# Fitting an antibody to a HicA family toxin

Charged side chains and exposed backbone pose a chemical problem: a binder that covers them must make up for the water it displaces. The site here mixed such groups with small hydrophobic patches, across helices, strands and loops. It belonged to a HicA family toxin from a type II toxin-antitoxin system of Actinomycetes, and the binder was an antibody Fv.

Target sequence: MDKDTRKVLQELERQGFAVRISKGGHPMVYKDGVRITTFSGSASDRRSFRNALAPLKRAGFQWPPTR

Starting design: VH: EVQLVQSGAEVKKPGASVKVSCKASGYTFTSFGIHWVRQAPGQGLEWIGGILPLYDTAFYRRKFQGRVTMTADTSTSTVYMELSSLRSEDTAVYYCARRAKYGLAFAYWGQGTLVTVSS VL: DVQVTQSPSSLSASVGDRVTITCRSSESLVTVLGNNALSWYLHKPGKAPQLLIYEASNRASGVPDRFSGSGSGTDFTLTISSLQPEDFATYYCQQTFDPTRTFGQGTKVEIK

Computed backbone of the complex, before any changes:
Amino acid sequence: MDKDTRKVLQELERQGFAVRISKGGHPMVYKDGVRITTFSGSASDRRSFRNALAPLKRAGFQWPPTR
Amino acid sequence: EVQLVQSGAEVKKPGASVKVSCKASGYTFTSFGIHWVRQAPGQGLEWIGGILPLYDTAFYRRKFQGRVTMTADTSTSTVYMELSSLRSEDTAVYYCARRAKYGLAFAYWGQGTLVTVSS
Amino acid sequence: DVQVTQSPSSLSASVGDRVTITCRSSESLVTVLGNNALSWYLHKPGKAPQLLIYEASNRASGVPDRFSGSGSGTDFTLTISSLQPEDFATYYCQQTFDPTRTFGQGTKVEIK
């Protein structure tokens, strides 16, 4: 797993999302048992991430993280 | 301070339904799911399901699918769990729970509601 | 669903004893980040469950350091290094790897 993908998945997990990888290699993101989105490619892929960002933000995902 | 306060004990007959409430305070209600866990006498903890109020979306353990309904009322910051077609084995203490701010473990719990199903 | 199984189902011990409880999962609980999605709870009659350990080995806030968690993958252990009178309770592991949040059957610790 590349470093940028790991950072995104780490932040999702830290913020209370669960991430699983489908058989096709696509990250599936859950919050409290509800599937919020599925990435079309790796989480670090800018187009894939941008497409997933809106439903994630609606579910409360903060990116970039506030420090 | 996060608090989950549940409705009082219930006595029901077999075949009836029961609706237990869990009123949340001390946090943004829509930001966290509320889960339900029960313990029957002499038995362990059993996860029933949960609801994410932001989307009014519930998910249930397969065993309870078709008999349980969870709803949320954002105006009162309250989640409800309704269990129908009650049987004697549904006698239990029912808890609502919320995860920690970070991670998935249940850090906050209601005080429990005893539901008794008897003839 | 991911299943978790505890052993023993009950045990008796004296104050000051070292107590060990195991939890085994039907599949690996290792997340894509290498964390172990396993929690431990304490439950006393008449009280709500209390979180002890999260992510296999991290103590929750306010939990005494005599409680420790270890293990990885499918095999996990809760250890109480020196049992105290207030530790009489039933202990549960819980997987948080998949959405179903399955609990173990519980281990009743009796102090004698």

The prefixes H: and L: mark the antibody's heavy and light chains, and unprefixed residues belong to the toxin. Numbering runs sequentially along each chain. All structures and binding effects came from computation, not from experiment.

## 1. H:Thr57→Trp

In CDR-H2, H:Thr57 rested against Val34. Tryptophan there was predicted to destabilize the complex, so the starting sequence remained the working design. No reliable pose emerged, leaving crowding by the large ring as only a guess.

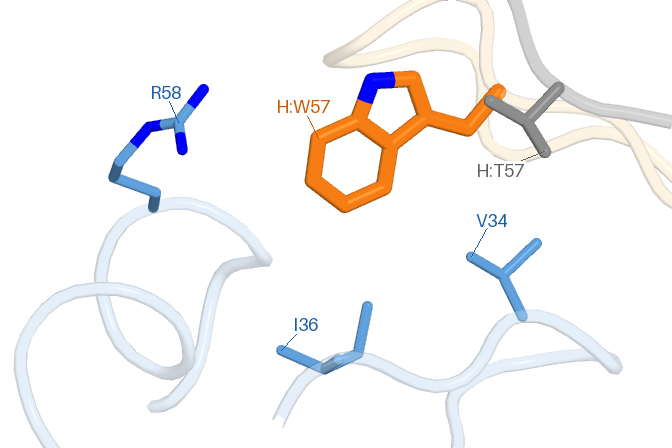
H:Thr57→Trp, with the old side chain in gray, the new one in orange, and the toxin's Val34, Ile36 and Arg58 in blue. Here and below, any dashes link polar atoms that lie close in one sampled model; only those that persist from model to model count as bonds in the text.

## 2. H:Arg99→His

H:Arg99 in CDR-H3 hydrogen-bonded to the Gln15 backbone, touched Gly16 and lay near Lys31, another positive charge. Predicted binding was about the same with histidine, and arginine stayed. Histidine hydrogen-bonded to Asp32 instead, which, with less charge repulsion, may have offset the lost contacts.

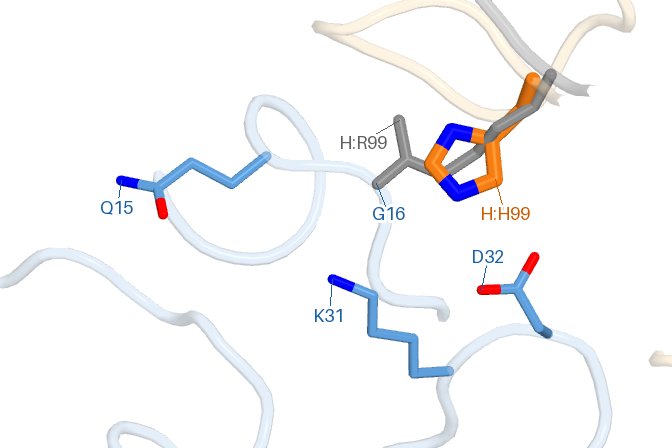
H:Arg99→His beside Gln15, Gly16, Lys31 and Asp32.

## 3. L:Phe97→Asp

L:Phe97 in CDR-L3 only grazed Arg20. Aspartate left predicted affinity essentially unchanged and was not kept. It formed a salt bridge and a backbone hydrogen bond with Arg20, but L:Arg101 lost its bridge to Asp32 and L:Pro99 its contact with Gly33. Gains and losses probably cancelled.

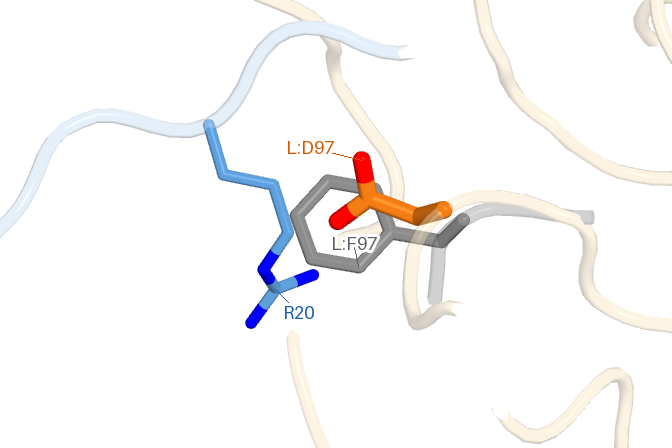
L:Phe97→Asp beside Arg20.

## 4. H:Leu104→Gln

H:Leu104 in CDR-H3 lay against Gly16. With glutamine, predicted affinity rose sharply, and this became the working design. The new residue hydrogen-bonded to the Gly16 backbone, while L:Asp98 gained a salt bridge to Arg20. Glycine leaves its backbone accessible, and an amide likely satisfied a polar group that leucine could only cover.

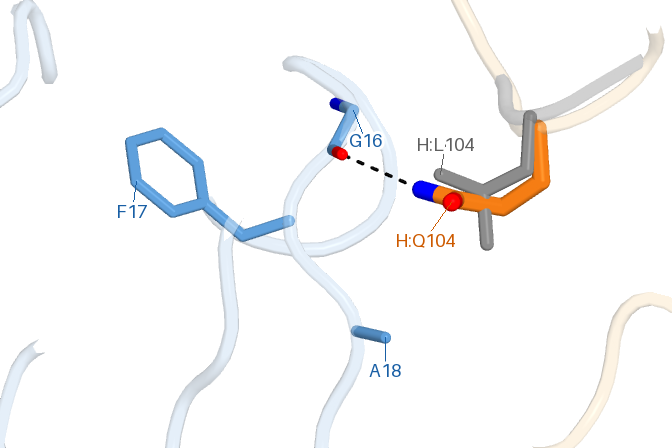
H:Leu104→Gln near Gly16, Phe17 and Ala18.

## 5. L:Asp98→Thr

L:Asp98 in CDR-L3 now paired with Arg20. The threonine design was predicted to bind more weakly and was set aside. Threonine scarcely reached Arg20, and L:Thr31 lost its packing against Glu13. The result suggested that the salt bridge had been contributing something a neutral hydroxyl could not supply.

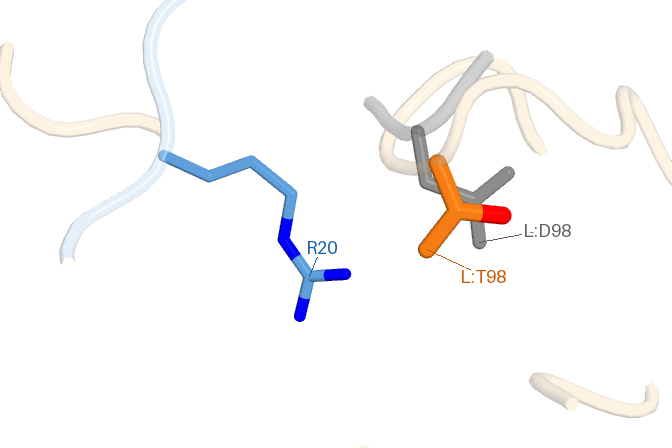
L:Asp98→Thr next to Arg20.

## 6. H:Arg99→Thr

In the working design, H:Arg99 formed a salt bridge with Asp32, still touching Gly16 and lying near Lys31. Predicted affinity fell with threonine, so arginine was retained. Threonine made only marginal contact with Asp32. Neither removing the charge near Lys31 nor a new contact between H:Tyr102 and Gln15 seemed to repay the lost bridge.

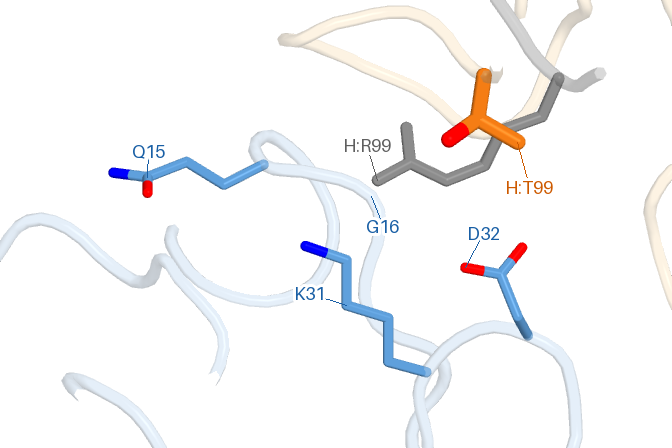
H:Arg99→Thr with Gln15, Gly16, Lys31 and Asp32.

## 7. H:Arg99→Ser

The same arginine, spanning Gly16 and Asp32, was next replaced by serine. Predicted binding was weaker, and the working design stood. Serine, too, hardly touched Asp32. Since histidine had reached that carboxylate and been tolerated in the starting design, the position seemed to need a polar side chain of sufficient length.

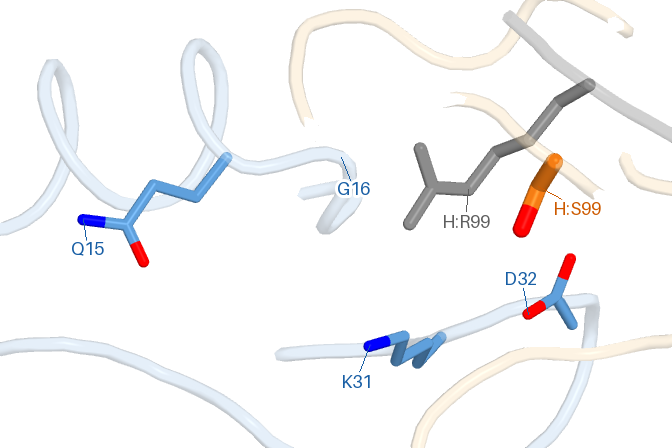
H:Arg99→Ser with Gln15, Gly16, Lys31 and Asp32.

## 8. H:Gly33→Pro

H:Gly33 in CDR-H1 hydrogen-bonded through its backbone to Asp32. Proline was predicted to destabilize the complex severely and was dropped. The variant had no dependable pose to inspect, but proline lacks a backbone NH to donate, and its ring may not have fitted where glycine did.

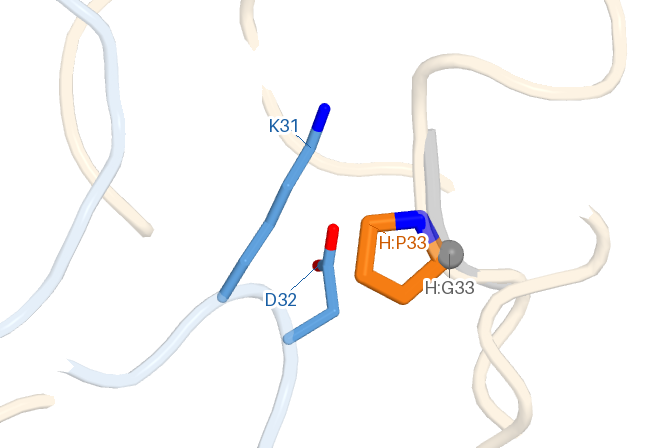
H:Gly33→Pro laid onto the working design's pose, near Lys31 and Asp32.

## 9. L:Leu33→Ser

L:Leu33 in CDR-L1 leaned on the helical residues Gln10 and Glu13. The serine design was predicted to bind more tightly and became the working design. Serine hydrogen-bonded to Glu13 through both hydroxyl and backbone, and the L:Val32 backbone joined in, although L:Thr31 lost its packing there. The carboxylate was probably better served by hydrogen-bond donors than by hydrocarbon.

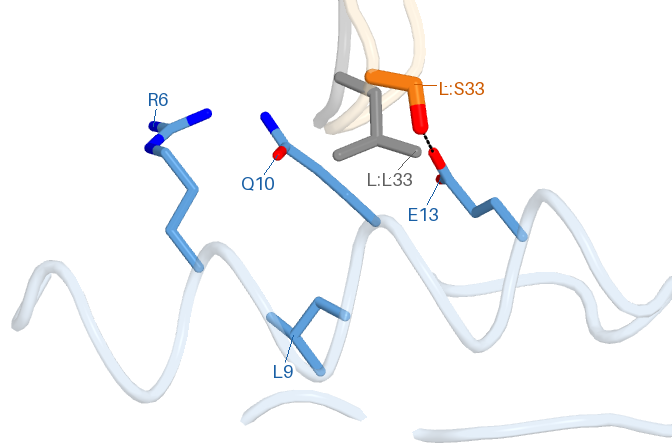
L:Leu33→Ser beside Arg6, Leu9, Gln10 and Glu13.

## 10. L:Thr31→Ile

Nearby in CDR-L1, L:Thr31 also hydrogen-bonded to Glu13. Isoleucine made little difference to predicted binding, and threonine stayed. Packing against Glu13 took the place of the hydrogen bond, which was perhaps dispensable with other donors around the carboxylate.

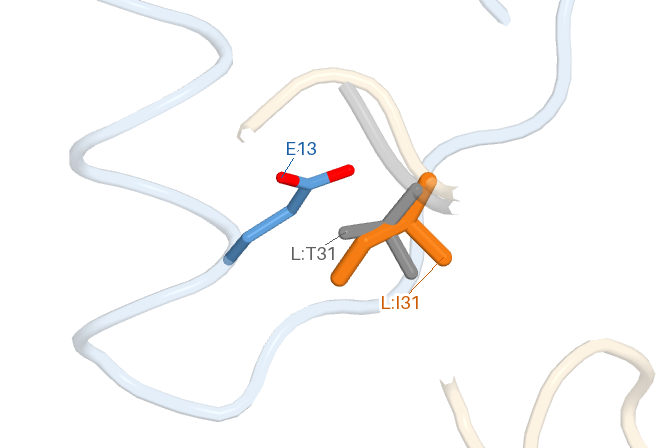
L:Thr31→Ile next to Glu13.

## 11. L:Phe97→Tyr

By now the ring of L:Phe97 lay against Arg20. Predicted affinity held about level with tyrosine, which was not carried forward. It packed against Arg20 as well, and L:Val32 picked up a contact with Ile21. The added hydroxyl apparently found no useful partner.

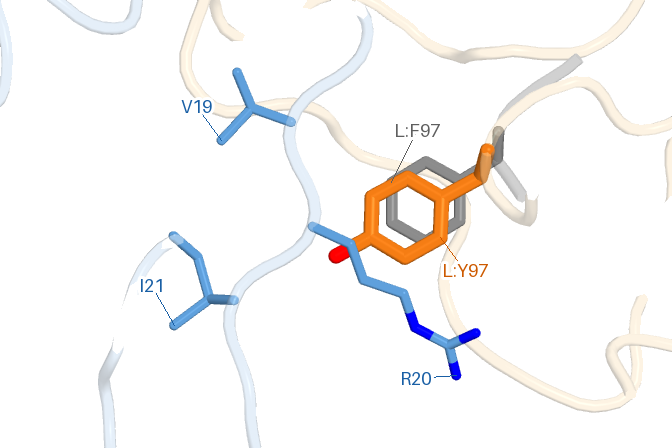
L:Phe97→Tyr near Val19, Arg20 and Ile21.

## 12. L:Thr31→Arg

L:Thr31, hydrogen-bonded to Glu13, was next changed to arginine. Predicted affinity decreased, so threonine remained. Arginine packed against Glu13 and formed a salt bridge with it, and contacts appeared elsewhere with Gln10, Arg14 and Ile21. However, the backbones of L:Val32 and L:Ser33 let go of Glu13, and L:Phe97 left Arg20. The long side chain may have disrupted an arrangement worth more than the new charge pair.

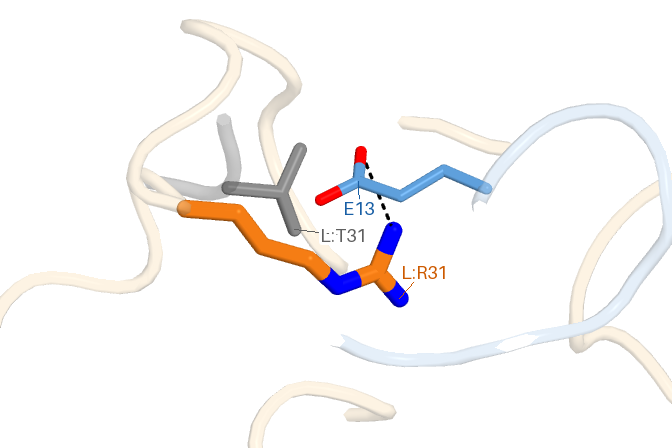
L:Thr31→Arg next to Glu13.

## 13. H:Tyr55→Val

H:Tyr55 in CDR-H2 touched Ile36 and Ala59 and hydrogen-bonded to the Ala59 backbone. Valine was predicted to stabilize the complex and entered the working design. It kept only the packing against Ala59, while H:Leu52 lost touch with Val34. These contacts did not explain the improvement.

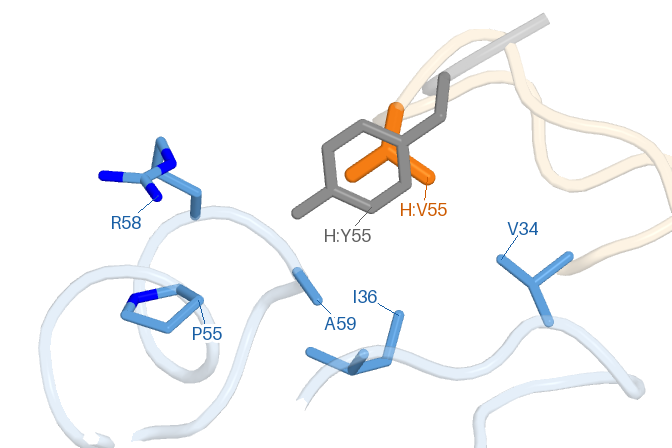
H:Tyr55→Val among Val34, Ile36, Pro55, Arg58 and Ala59.

## 14. L:Pro99→Glu

L:Pro99 in CDR-L3 sat against Tyr30 and Gly33. With glutamate, predicted binding was weaker, and proline was kept. Glutamate preserved both contacts and bridged to Arg20, but L:Glu27 lost its own bridge to that arginine, L:Phe97 stopped packing against it, and H:Val55 left Ala59. The extra acid probably competed for a residue that already had partners.

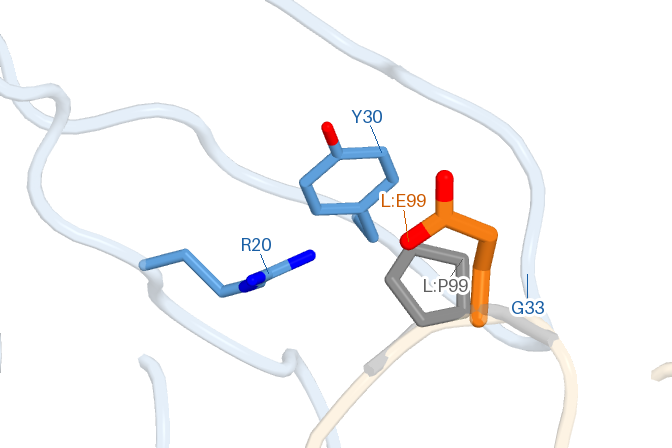
L:Pro99→Glu with Arg20, Tyr30 and Gly33.

## 15. L:Val32→Ile

L:Val32 in CDR-L1 nestled against Leu9, Glu13 and Val19, with backbone hydrogen bonds to Arg6 and Glu13. The isoleucine design was predicted to bind about as tightly, so valine stayed. Isoleucine extended the packing to Ile21 but lost the bond to Arg6, plausibly an even trade.

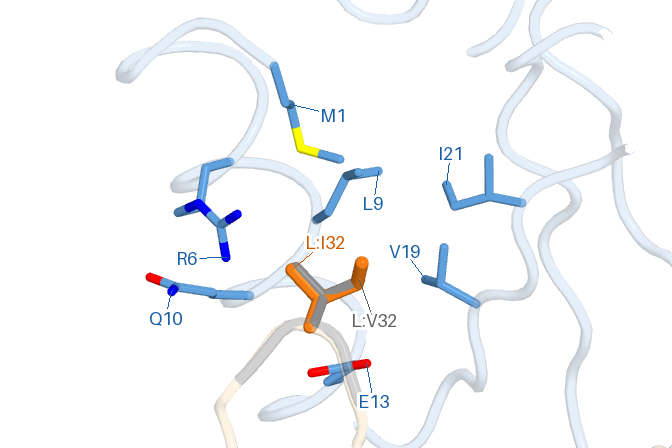
L:Val32→Ile near Arg6, Leu9, Glu13, Val19 and Ile21.

## 16. H:Gly33→Gln

H:Gly33, its backbone still bonded to Asp32, was replaced by glutamine. Predicted affinity fell steeply, and glycine was retained. No trustworthy pose was obtained. Unlike proline, glutamine keeps its backbone NH, so the two results together suggested a lack of room for a side chain.

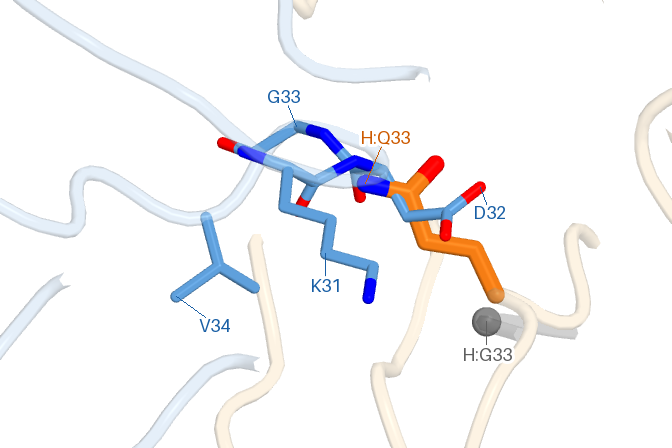
H:Gly33→Gln laid onto the working design's pose, near the toxin's Lys31, Asp32, Gly33 and Val34.

## What this target wants from a binder

The best design of the series carried H:Tyr55→Val + H:Leu104→Gln + L:Leu33→Ser. It was predicted to bind far more tightly than the start, and its interface was modelled with confidence.

Final design: VH: EVQLVQSGAEVKKPGASVKVSCKASGYTFTSFGIHWVRQAPGQGLEWIGGILPLVDTAFYRRKFQGRVTMTADTSTSTVYMELSSLRSEDTAVYYCARRAKYGQAFAYWGQGTLVTVSS VL: DVQVTQSPSSLSASVGDRVTITCRSSESLVTVSGNNALSWYLHKPGKAPQLLIYEASNRASGVPDRFSGSGSGTDFTLTISSLQPEDFATYYCQQTFDPTRTFGQGTKVEIK

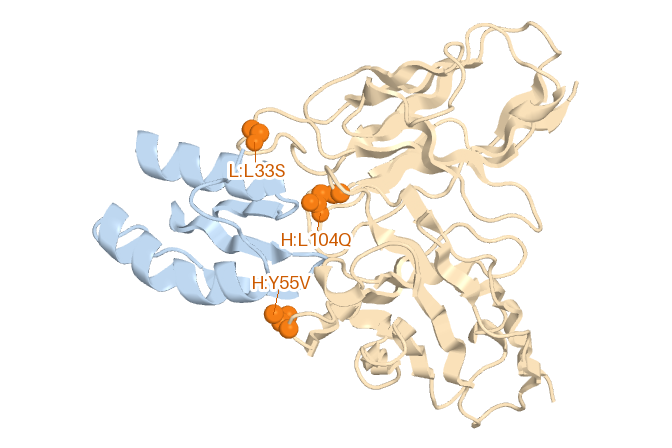
The whole final complex, with the toxin in pale blue, the antibody in pale orange and side chains that differ from the start as orange spheres.

The predictions favored well-placed partners for the toxin's polar groups: H:Gln104 for the Gly16 backbone, and L:Ser33 with the neighboring backbone for Glu13. Asp32 was held by H:Gly33, H:His35 and the long side chain of H:Arg99, while Arg20 paired with the acids L:Glu27 and L:Asp98. Modest nonpolar side chains suited the remaining patches, with L:Val32 against Leu9 and Val19, H:Val55 against Ala59, and L:Pro99 against Tyr30.

They argued against adding bulk at H:Gly33 or H:Thr57, shortening H:Arg99 until it missed Asp32, and removing the charge of L:Asp98. New salt bridges to Glu13 or Arg20 brought no predicted gain when they came at the expense of existing contacts.